Q: Which surface of the target, a DUF4878 domain-containing protein from Anaerobiospirillum, does this minibinder cover?

The target is MASKLTLIALALSATLISSACSEQSKPDKVAKNFLDSIYSGNVNHAVKLMYKPKDAAAYEDDLVAQIKSISQKARIGANTLGGYKGAQTISVSDEGDEHIVSMQLSFGDGTELESVTTLVKHDNSYLVKLL

The starting binder is MKKRREEIALAIKVIRYGKRLYRLLIKKAEEKNNDELRAIMNALISVMDDFRFFNEDPKEVFKVLFELAKKMAEIVGDDEEIEELEEELEEEVE

Predicted structure:
């Protein structure tokens, strides 16, 4: 078992290296793109990465408003933490046709937070599904 | 390391219960066209967004999910799936 210090440094450097190796794991790449879009204010891109549930299709404008609100709040919070620096995969857990990706978010002041993103595989694409 | 794995497992459990509650709410709201059930669905969406994006404590999220399941049970009445969900969430809140 690696020491705590080795694991943290390995997670930063090895997450970059593991992300290169983990480019074969498409769900965590989509989850990272989604979070990057949220924190950069690219609301339309974030929404394009989402699975639109067929029973909720009539409220797509509400979905865009929801994501805009989440993005605005996230960017304000990130600014108080020295700016968003990126997201690195912690784990991918498969639950049937759903994939749960846990990511470590890093900020400019050294704060690290965890975010959990659920994805579904649909027509050979991974799409974000919040619920 | 052990603590991180336990936190991830707890997060997955929150997501499972949130999705199960969401599916039941959609099913019952379609059956009744009930504005109270839709309000519960909106509250569920809000707490799951707080959990997912704003680092809300999973234990606090379980408390909210339990209260939402209780409210759904009051509105719908006798329903085995809702009662089972409520009981399971009560155990998580302990």
């Amino acid at each position: 078992m690696a020491s705590k210090l080795t694991l943290i440094a390995l997670a930063l450097s090895a997450t970059l290296i593991s992300s290169a190796c983990s480019e074969q794991s498409k769900p965590d790449k989509v989850a990272k793109n989604f979070l990057d879009s949220i924190y950069s204010g690219n609301v339309n891109h974030a929404v394009k990465l989402m699975y639109k549930p067929k029973d909720a299709a009539a409220y797509e404008d509400d979905l865009v408003a929801q994501i805009k609100s989440i993005s605005q709040k996230a960017r304000i919070g990130a600014n108080t933490l020295g700016g968003y620096k990126g997201a690195q995969t912690i784990s991918v857990s498969d639950e049937g046709d759903e994939h749960i990706v846990s990511m470590q978010l890093s900020f400019g002041d050294g704060t690290e937070l965890e975010s959990v993103t659920t994805l579904v595989k649909h027509d050979n694409s991974y799409l974000v599904k919040l619920l | 390391m052990k603590k991180r794995r336990e936190e991830i497992a707890l997060a997955i459990k929150v997501i499972r219960y949130g999705k199960r509650l969401y599916r039941l709410l959609i099913k019952k709201a379609e059956e009744k066209n009930n504005d109270e059930l839709r309000a519960i669905m909106n509250a569920l969406i809000s707490v799951m967004d707080d959990f997912r994006f704003f680092n809300e404590d999973p234990k606090e999220v379980f408390k909210v999910l339990f209260e939402l399941a209780k409210k759904m049970a009051e509105i719908v009445g006798d329903d085995e799936e809702i009662e089972e969900l409520e009981e399971e969430l009560e155990e998580e809140v302990e």

A: Its first helix lies along target Ile90, Ile100 and Val116, with salt bridges to nearby glutamates. Its second reaches a hydrophobic patch around target Phe34, Ile70, Leu130 and Leu131. All structures and binding effects here are computed, not measured.

Q: In the binder, Lys19 pairs with target Glu98, and Arg52 hydrogen-bonds to the backbone of target Val116 and Leu130. Does Lys19Ile/Arg52Met leave binding better or worse?

A: Worse, by prediction. Both new side chains still touch the target, but neither can make those polar bonds, which probably explains the loss.

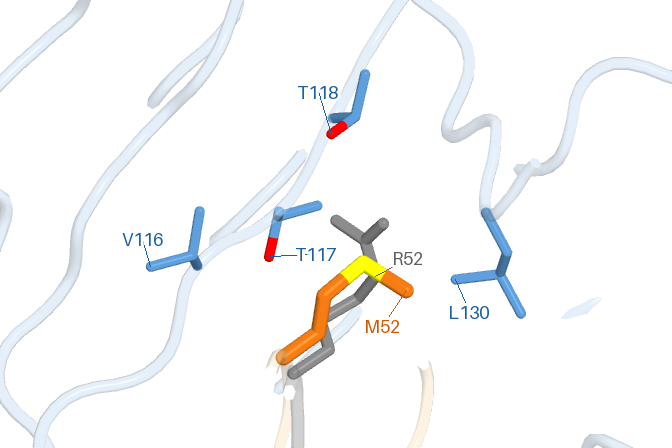
Arg52Met near target Val116 and Leu130, with the old side chain gray, the new orange and target residues blue. Here and below, any dashes link polar atoms that lie close in one sampled model; the text counts only contacts that most of the models share.

Q: Binder Ile45 touches target Leu131, while Asp49 bonds to target Gln66 and rests against Ile70. Does Ile45Tyr/Asp49Leu make a weaker binder?

A: No, it is predicted stronger and becomes the running best. The binder shifts, losing first-helix contacts with target Ile90 and Val116. Tyr45 spans target Tyr59, Asp62, Leu63, Gln66, Leu130 and Leu131, and Leu49 meets Gln66, Ile67, Ile70 and Leu130. A broad ring and an uncharged side chain plausibly suit this largely greasy surface.

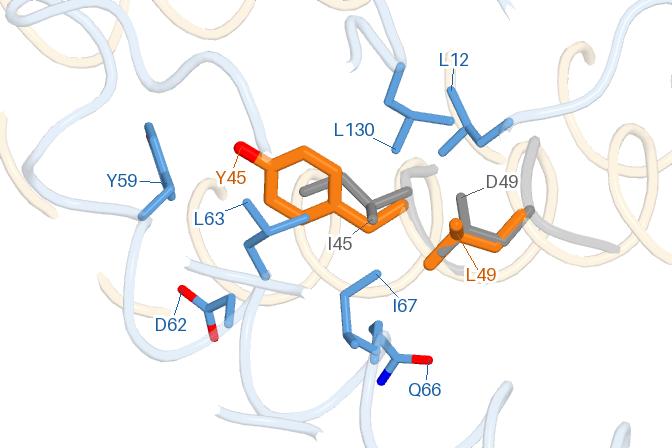
Ile45Tyr/Asp49Leu among target Tyr59, Leu63, Gln66, Ile67 and Leu130.

Q: Binder Arg4 now has no lasting contact, Gly18 grazes target Leu131, and Met48 leans on it. Does Arg4Lys/Gly18Ala/Met48Ala help or hurt?

A: It helps in the model, and all three mutations are kept. Ala48 touches target Leu130 as well as Leu131, while the other two add no contacts. Less bulk at 48 may allow a closer fit, and Ala18 may steady the first helix.

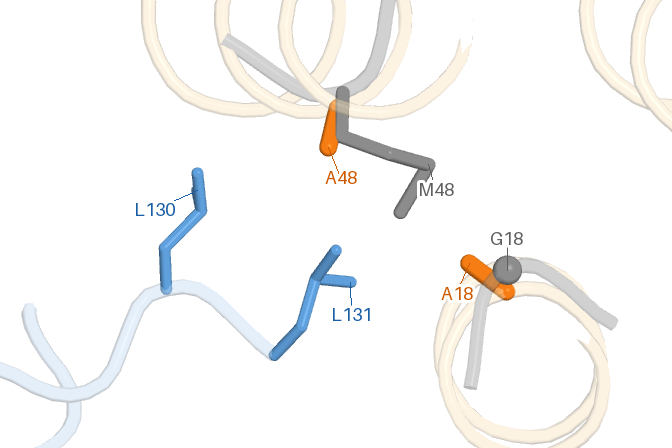
Met48Ala and Gly18Ala beside target Leu130 and Leu131.

Q: Binder Glu7 has no steady partner, and Leu49 nestles against target Ile67, Ile70 and Leu130. Would you expect Glu7Pro/Leu49Lys to destabilise the complex?

A: Yes, severely, and no reliable placement is predicted. Proline can disrupt a helix and lysine brings charge among hydrophobic residues, so either could be responsible.

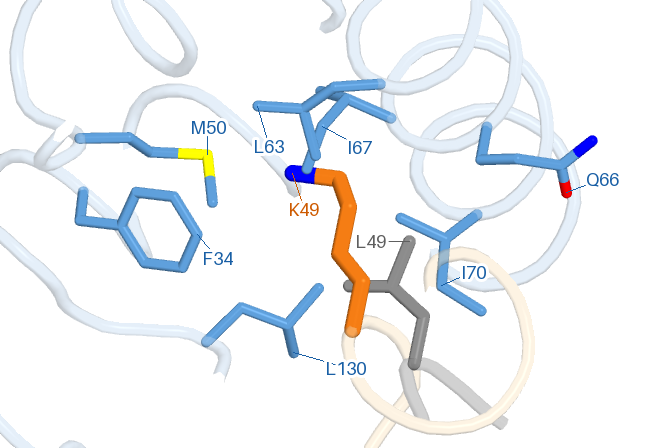
Leu49Lys overlaid on the earlier pose, near target Ile67, Ile70 and Leu130.

Q: Binder Leu37 brushes target Tyr59, and Phe54 covers target Ile70, Lys73 and Ala74. Is Leu37Tyr/Phe54Glu better or worse than the running best?

A: Far worse, as modelled. Tyr37 gains nothing, Glu54 loses target Ala74, and the binder shifts. Even beside a lysine, a carboxylate seems a poor substitute for the ring.

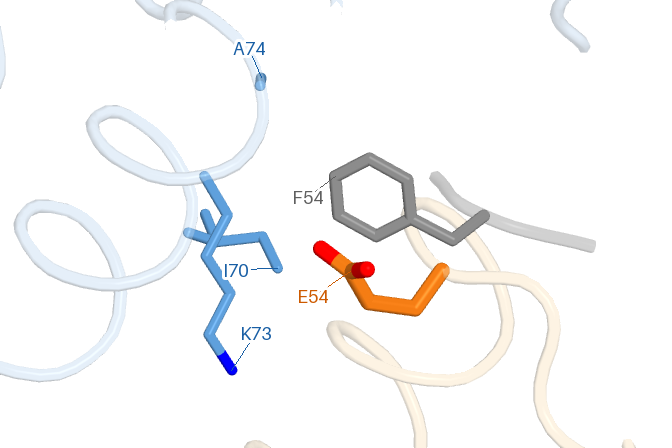
Phe54Glu against target Ile70, Lys73 and Ala74.

Q: Binder Ile8 and Ile15 lack steady contacts. Arg38 bonds to the backbone of target Ala58, lies on Tyr59 and pairs with Asp62. Does Ile8Leu/Ile15Val/Arg38Thr weaken binding?

A: Yes, greatly in the prediction, which finds no dependable arrangement. Threonine lacks arginine's reach and charge, though the other mutations may contribute.

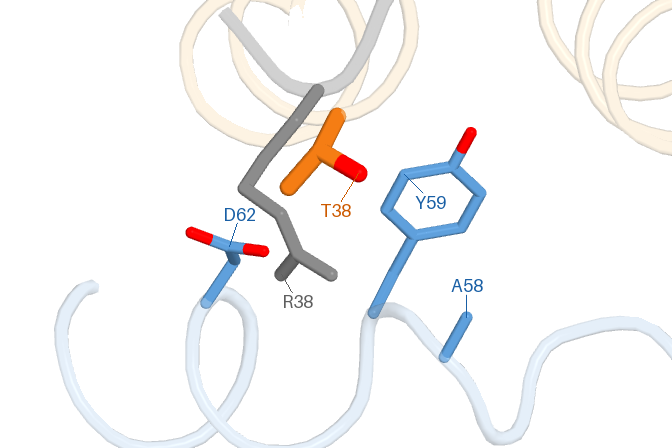
Arg38Thr overlaid on the earlier pose, near target Ala58, Tyr59 and Asp62.

Q: Binder Ala11 holds no target contact. Does Ala11Gly/Arg38Asn, replacing the same arginine, help or hurt?

A: It is predicted to hurt badly, leaving the placement uncertain. Asparagine cannot form the salt bridge either, and glycine may loosen the helix.

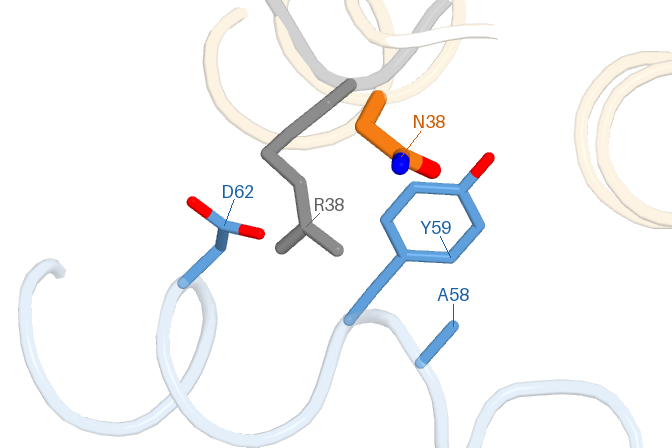
Arg38Asn overlaid on the earlier pose, near target Ala58, Tyr59 and Asp62.

Q: Like Ala11, the binder's loop residue Asn55 has no steady partner. Would Ala11Met/Asn55Ile destabilise the complex?

A: Yes, the modelled complex is far less stable. Met11 reaches target Glu114 through Val116, and Ile55 finds target Phe107 and Leu113. But the binder moves and its Arg38 loses target Asp62, so the new contacts may come at the expense of better ones.

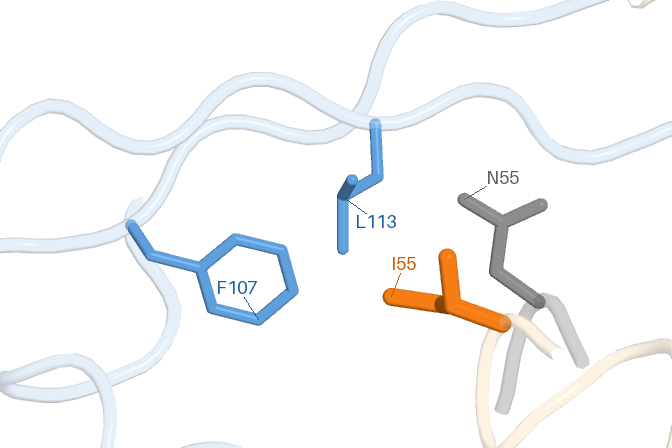
Asn55Ile beside target Phe107 and Leu113.

Q: Binder Tyr22 rests on target Leu131, and Phe54 on target Ile70, Lys73 and Ala74. Is Tyr22Phe/Phe54Ala better or worse?

A: Predicted binding is much worse, with no trustworthy pose. Removing a whole ring at 54 is a likelier cause than removing a hydroxyl at 22, though neither is tested alone.

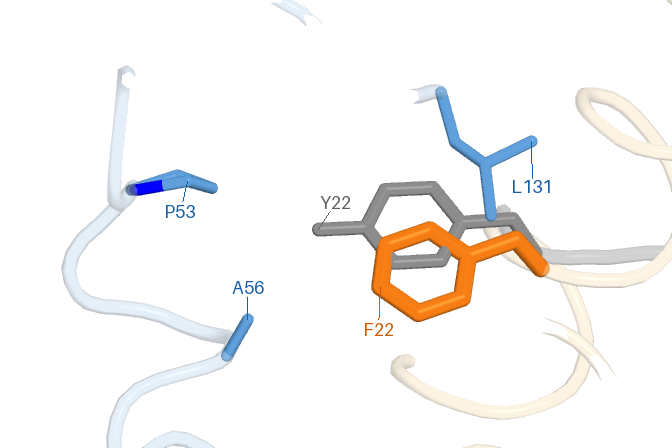
Tyr22Phe overlaid on the earlier pose, near target Pro53, Ala56 and Leu131.

Q: Binder Ala11 has no partner, whereas Tyr45 stretches from target Tyr59 to Leu131. Does Ala11Leu/Tyr45Arg make a weaker binder?

A: Yes, far weaker by prediction. Leu11 finds no steady contact. Arg45 bonds to target Gln66 but loses Tyr59, Asp62 and Leu131 as the binder shifts, suggesting that one hydrogen bond cannot replace the ring's packing.

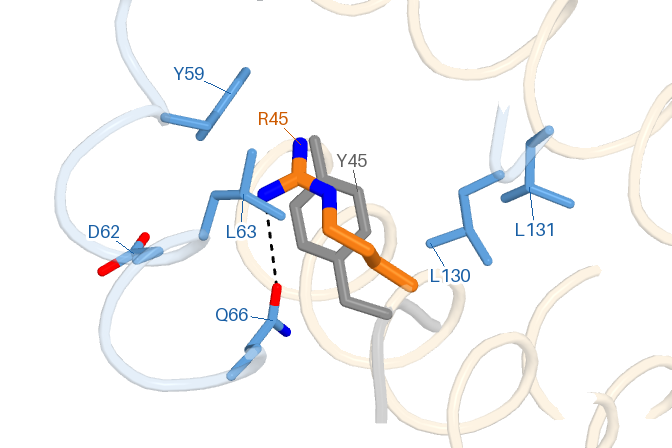
Tyr45Arg among target Tyr59, Leu63, Gln66 and Leu130.

Q: Binder Ala29 touches target Tyr59, and Leu49 sits against target Gln66, Ile67, Ile70 and Leu130. Does Ala29Gly/Leu49Gln help or hurt?

A: It hurts greatly in the model. In a shifted pose, Gly29 only skims target Tyr59, and Gln49 keeps just Ile70. Like aspartate and lysine, glutamine is probably too polar here.

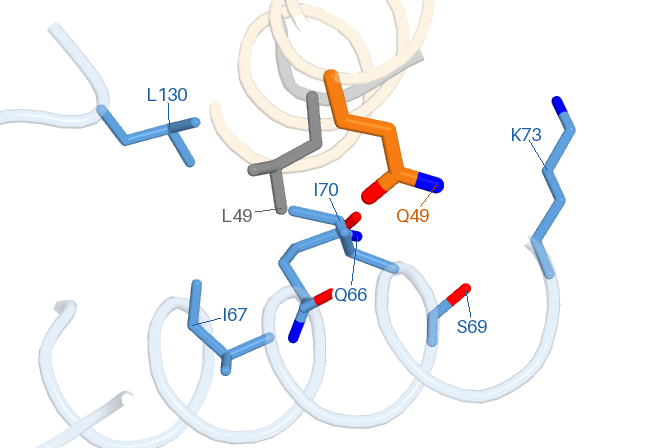
Leu49Gln near target Gln66, Ile67, Ile70 and Leu130.

Q: Binder Asn42 hydrogen-bonds to target Gln66, which Tyr45 also touches. Would you expect Asn42Ser/Tyr45Lys to destabilise the complex?

A: Yes, a large loss is predicted, and the binder cannot be placed with confidence. A thin, charged lysine probably cannot fill the ring's space.

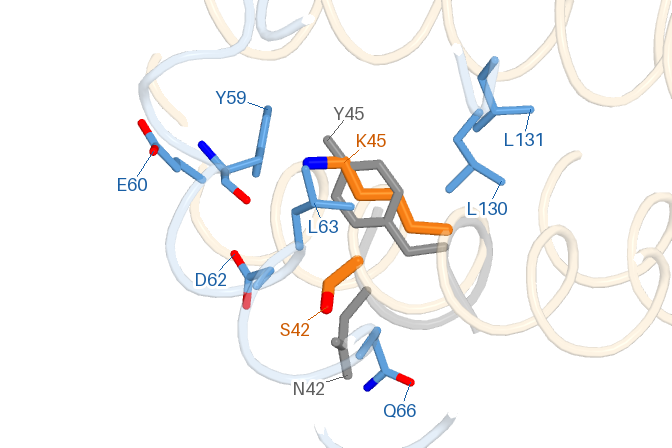
Asn42Ser/Tyr45Lys overlaid on the earlier pose, near target Tyr59, Asp62 and Gln66.

Q: Binder Met41 and Tyr45 both lie against target Tyr59. Does Met41Ile/Tyr45Arg leave binding better or worse?

A: Worse, as computed. The binder shifts, Ile41 hardly reaches target Tyr59, and Arg45 again bonds to Gln66 while missing Tyr59. Lost packing on that tyrosine is a plausible cause.

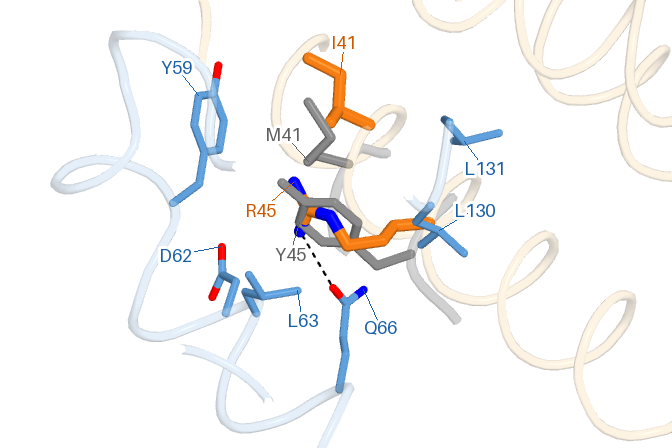
Met41Ile/Tyr45Arg near target Tyr59, Leu63 and Gln66.

Q: Binder Ile12 lacks a steady contact, Met41 meets target Tyr59, and Phe54 covers target Ile70, Lys73 and Ala74. Does Ile12Leu/Met41Val/Phe54Thr weaken binding?

A: Yes, sharply in the prediction. The pose changes, Leu12 grazes target Ile100 and Val116, and Val41 keeps Tyr59. Thr54 holds nothing, which again suggests that this position needs a large hydrophobic side chain.

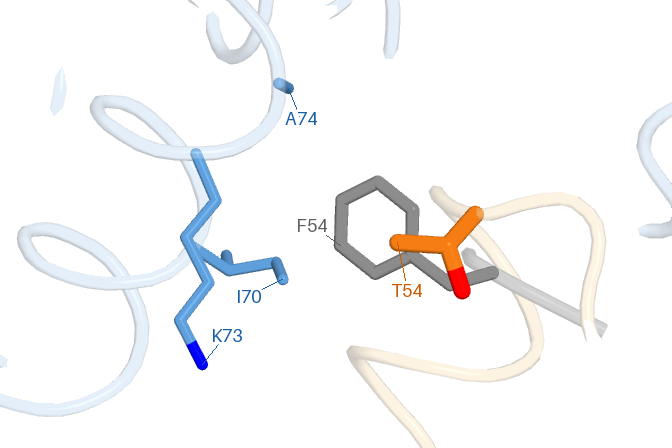
Phe54Thr near target Ile70, Lys73 and Ala74.

Q: Binder Met41 borders target Tyr59, and Phe53 fits against target Phe34, Leu35, Ile38 and Ile70. Does Met41Trp/Phe53Val help or hurt?

A: It hurts predicted binding. The binder shifts and Trp41 adds target Asp62 and Leu63, but Val53 touches only Tyr39 and Ile70. Valine is probably too short for that hydrophobic cluster.

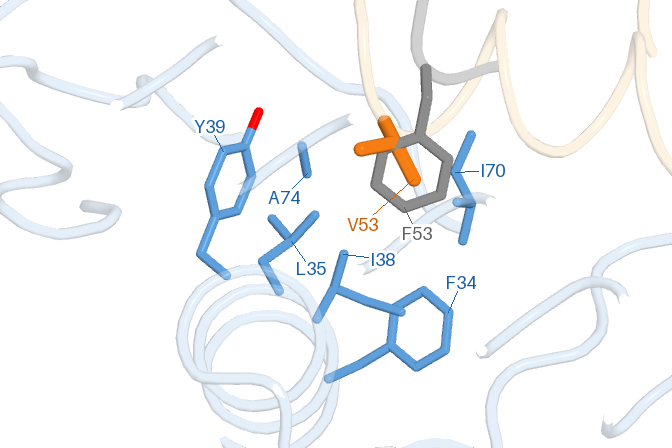
Phe53Val near target Phe34, Leu35, Ile38, Tyr39 and Ile70.

Q: Binder Glu30 just brushes target Asp55, and Asn42 bonds to target Gln66. Would Glu30Lys/Asn42Ser destabilise the complex?

A: No, it is predicted to be stabilised, making this the running best. Lys30 forms a salt bridge with target Asp55, likely turning repulsion into attraction. Ser42 keeps the Gln66 bond and touches Asp62. Its presence here also points to Tyr45Lys as the trouble in the earlier serine mutant.

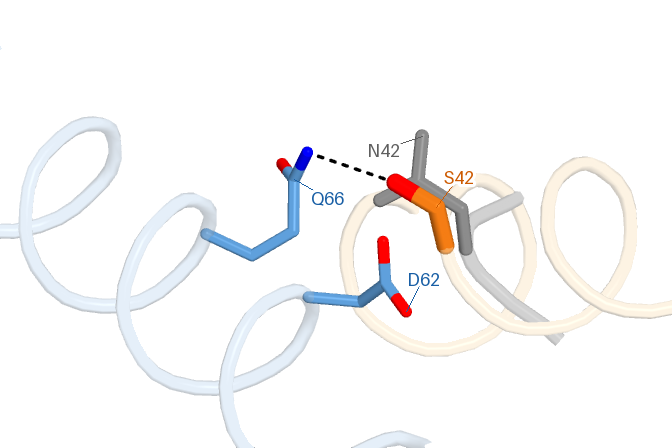
Asn42Ser beside target Asp62 and Gln66.

Q: Binder Arg38 pairs with target Asp62, Ser42 bonds to target Gln66, and Arg52 to the backbone of target Leu130. Is Arg38Lys/Ser42Tyr/Arg52Gln better or worse?

A: Far worse, by prediction. The binder shifts and Tyr42 bonds to target Asp62, but Lys38 has no steady partner and Gln52 merely touches Val116. Positive charge alone may not suffice at 38, although the three effects cannot be separated.

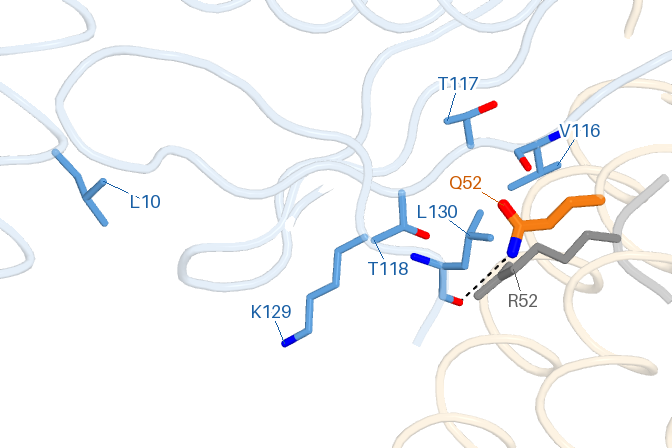
Arg52Gln near target Val116, Lys129 and Leu130.

Q: Which design is best overall?

A: The one carrying Arg4Lys/Gly18Ala/Glu30Lys/Asn42Ser/Ile45Tyr/Met48Ala/Asp49Leu. It is predicted to bind far better than the start, with a confidently modelled interface.

Its sequence is MKKKREEIALAIKVIRYAKRLYRLLIKKAKEKNNDELRAIMSALYSVALDFRFFNEDPKEVFKVLFELAKKMAEIVGDDEEIEELEEELEEEVE

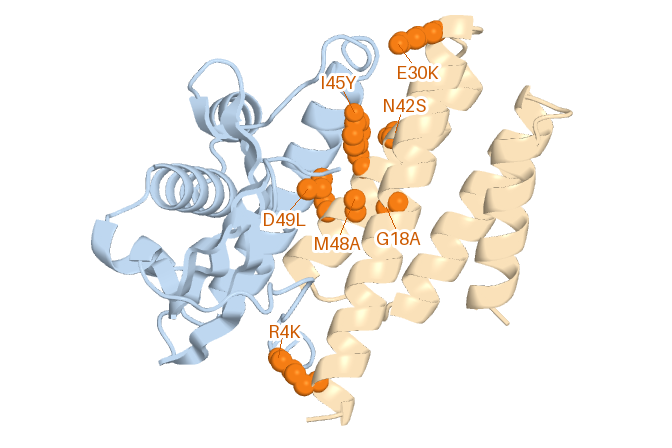
The final complex, with the target pale blue, the binder pale orange and mutated side chains as orange spheres.

Q: What does this target want from a binder?

A: The predictions favor a hydrophobic core on the binder's second helix: tyrosine at 45 across target Tyr59 and Leu63, leucine at 49 against Ile67 and Leu130, and phenylalanines at 53 and 54 around Ile70. A small alanine at 48 fits beside target Leu130 and Leu131.

Around that core, they favor binder Lys30 and Arg38 facing target Asp55 and Asp62, Lys19 facing Glu98, Ser42 bonding to Gln66, and Arg52 bonding to the Leu130 backbone.

They disfavor charged, polar or smaller replacements for that tyrosine, leucine and pair of phenylalanines, loss of either arginine, and added bulk at binder 11 and 55. Since every mutant combines mutations, each single preference remains an inference.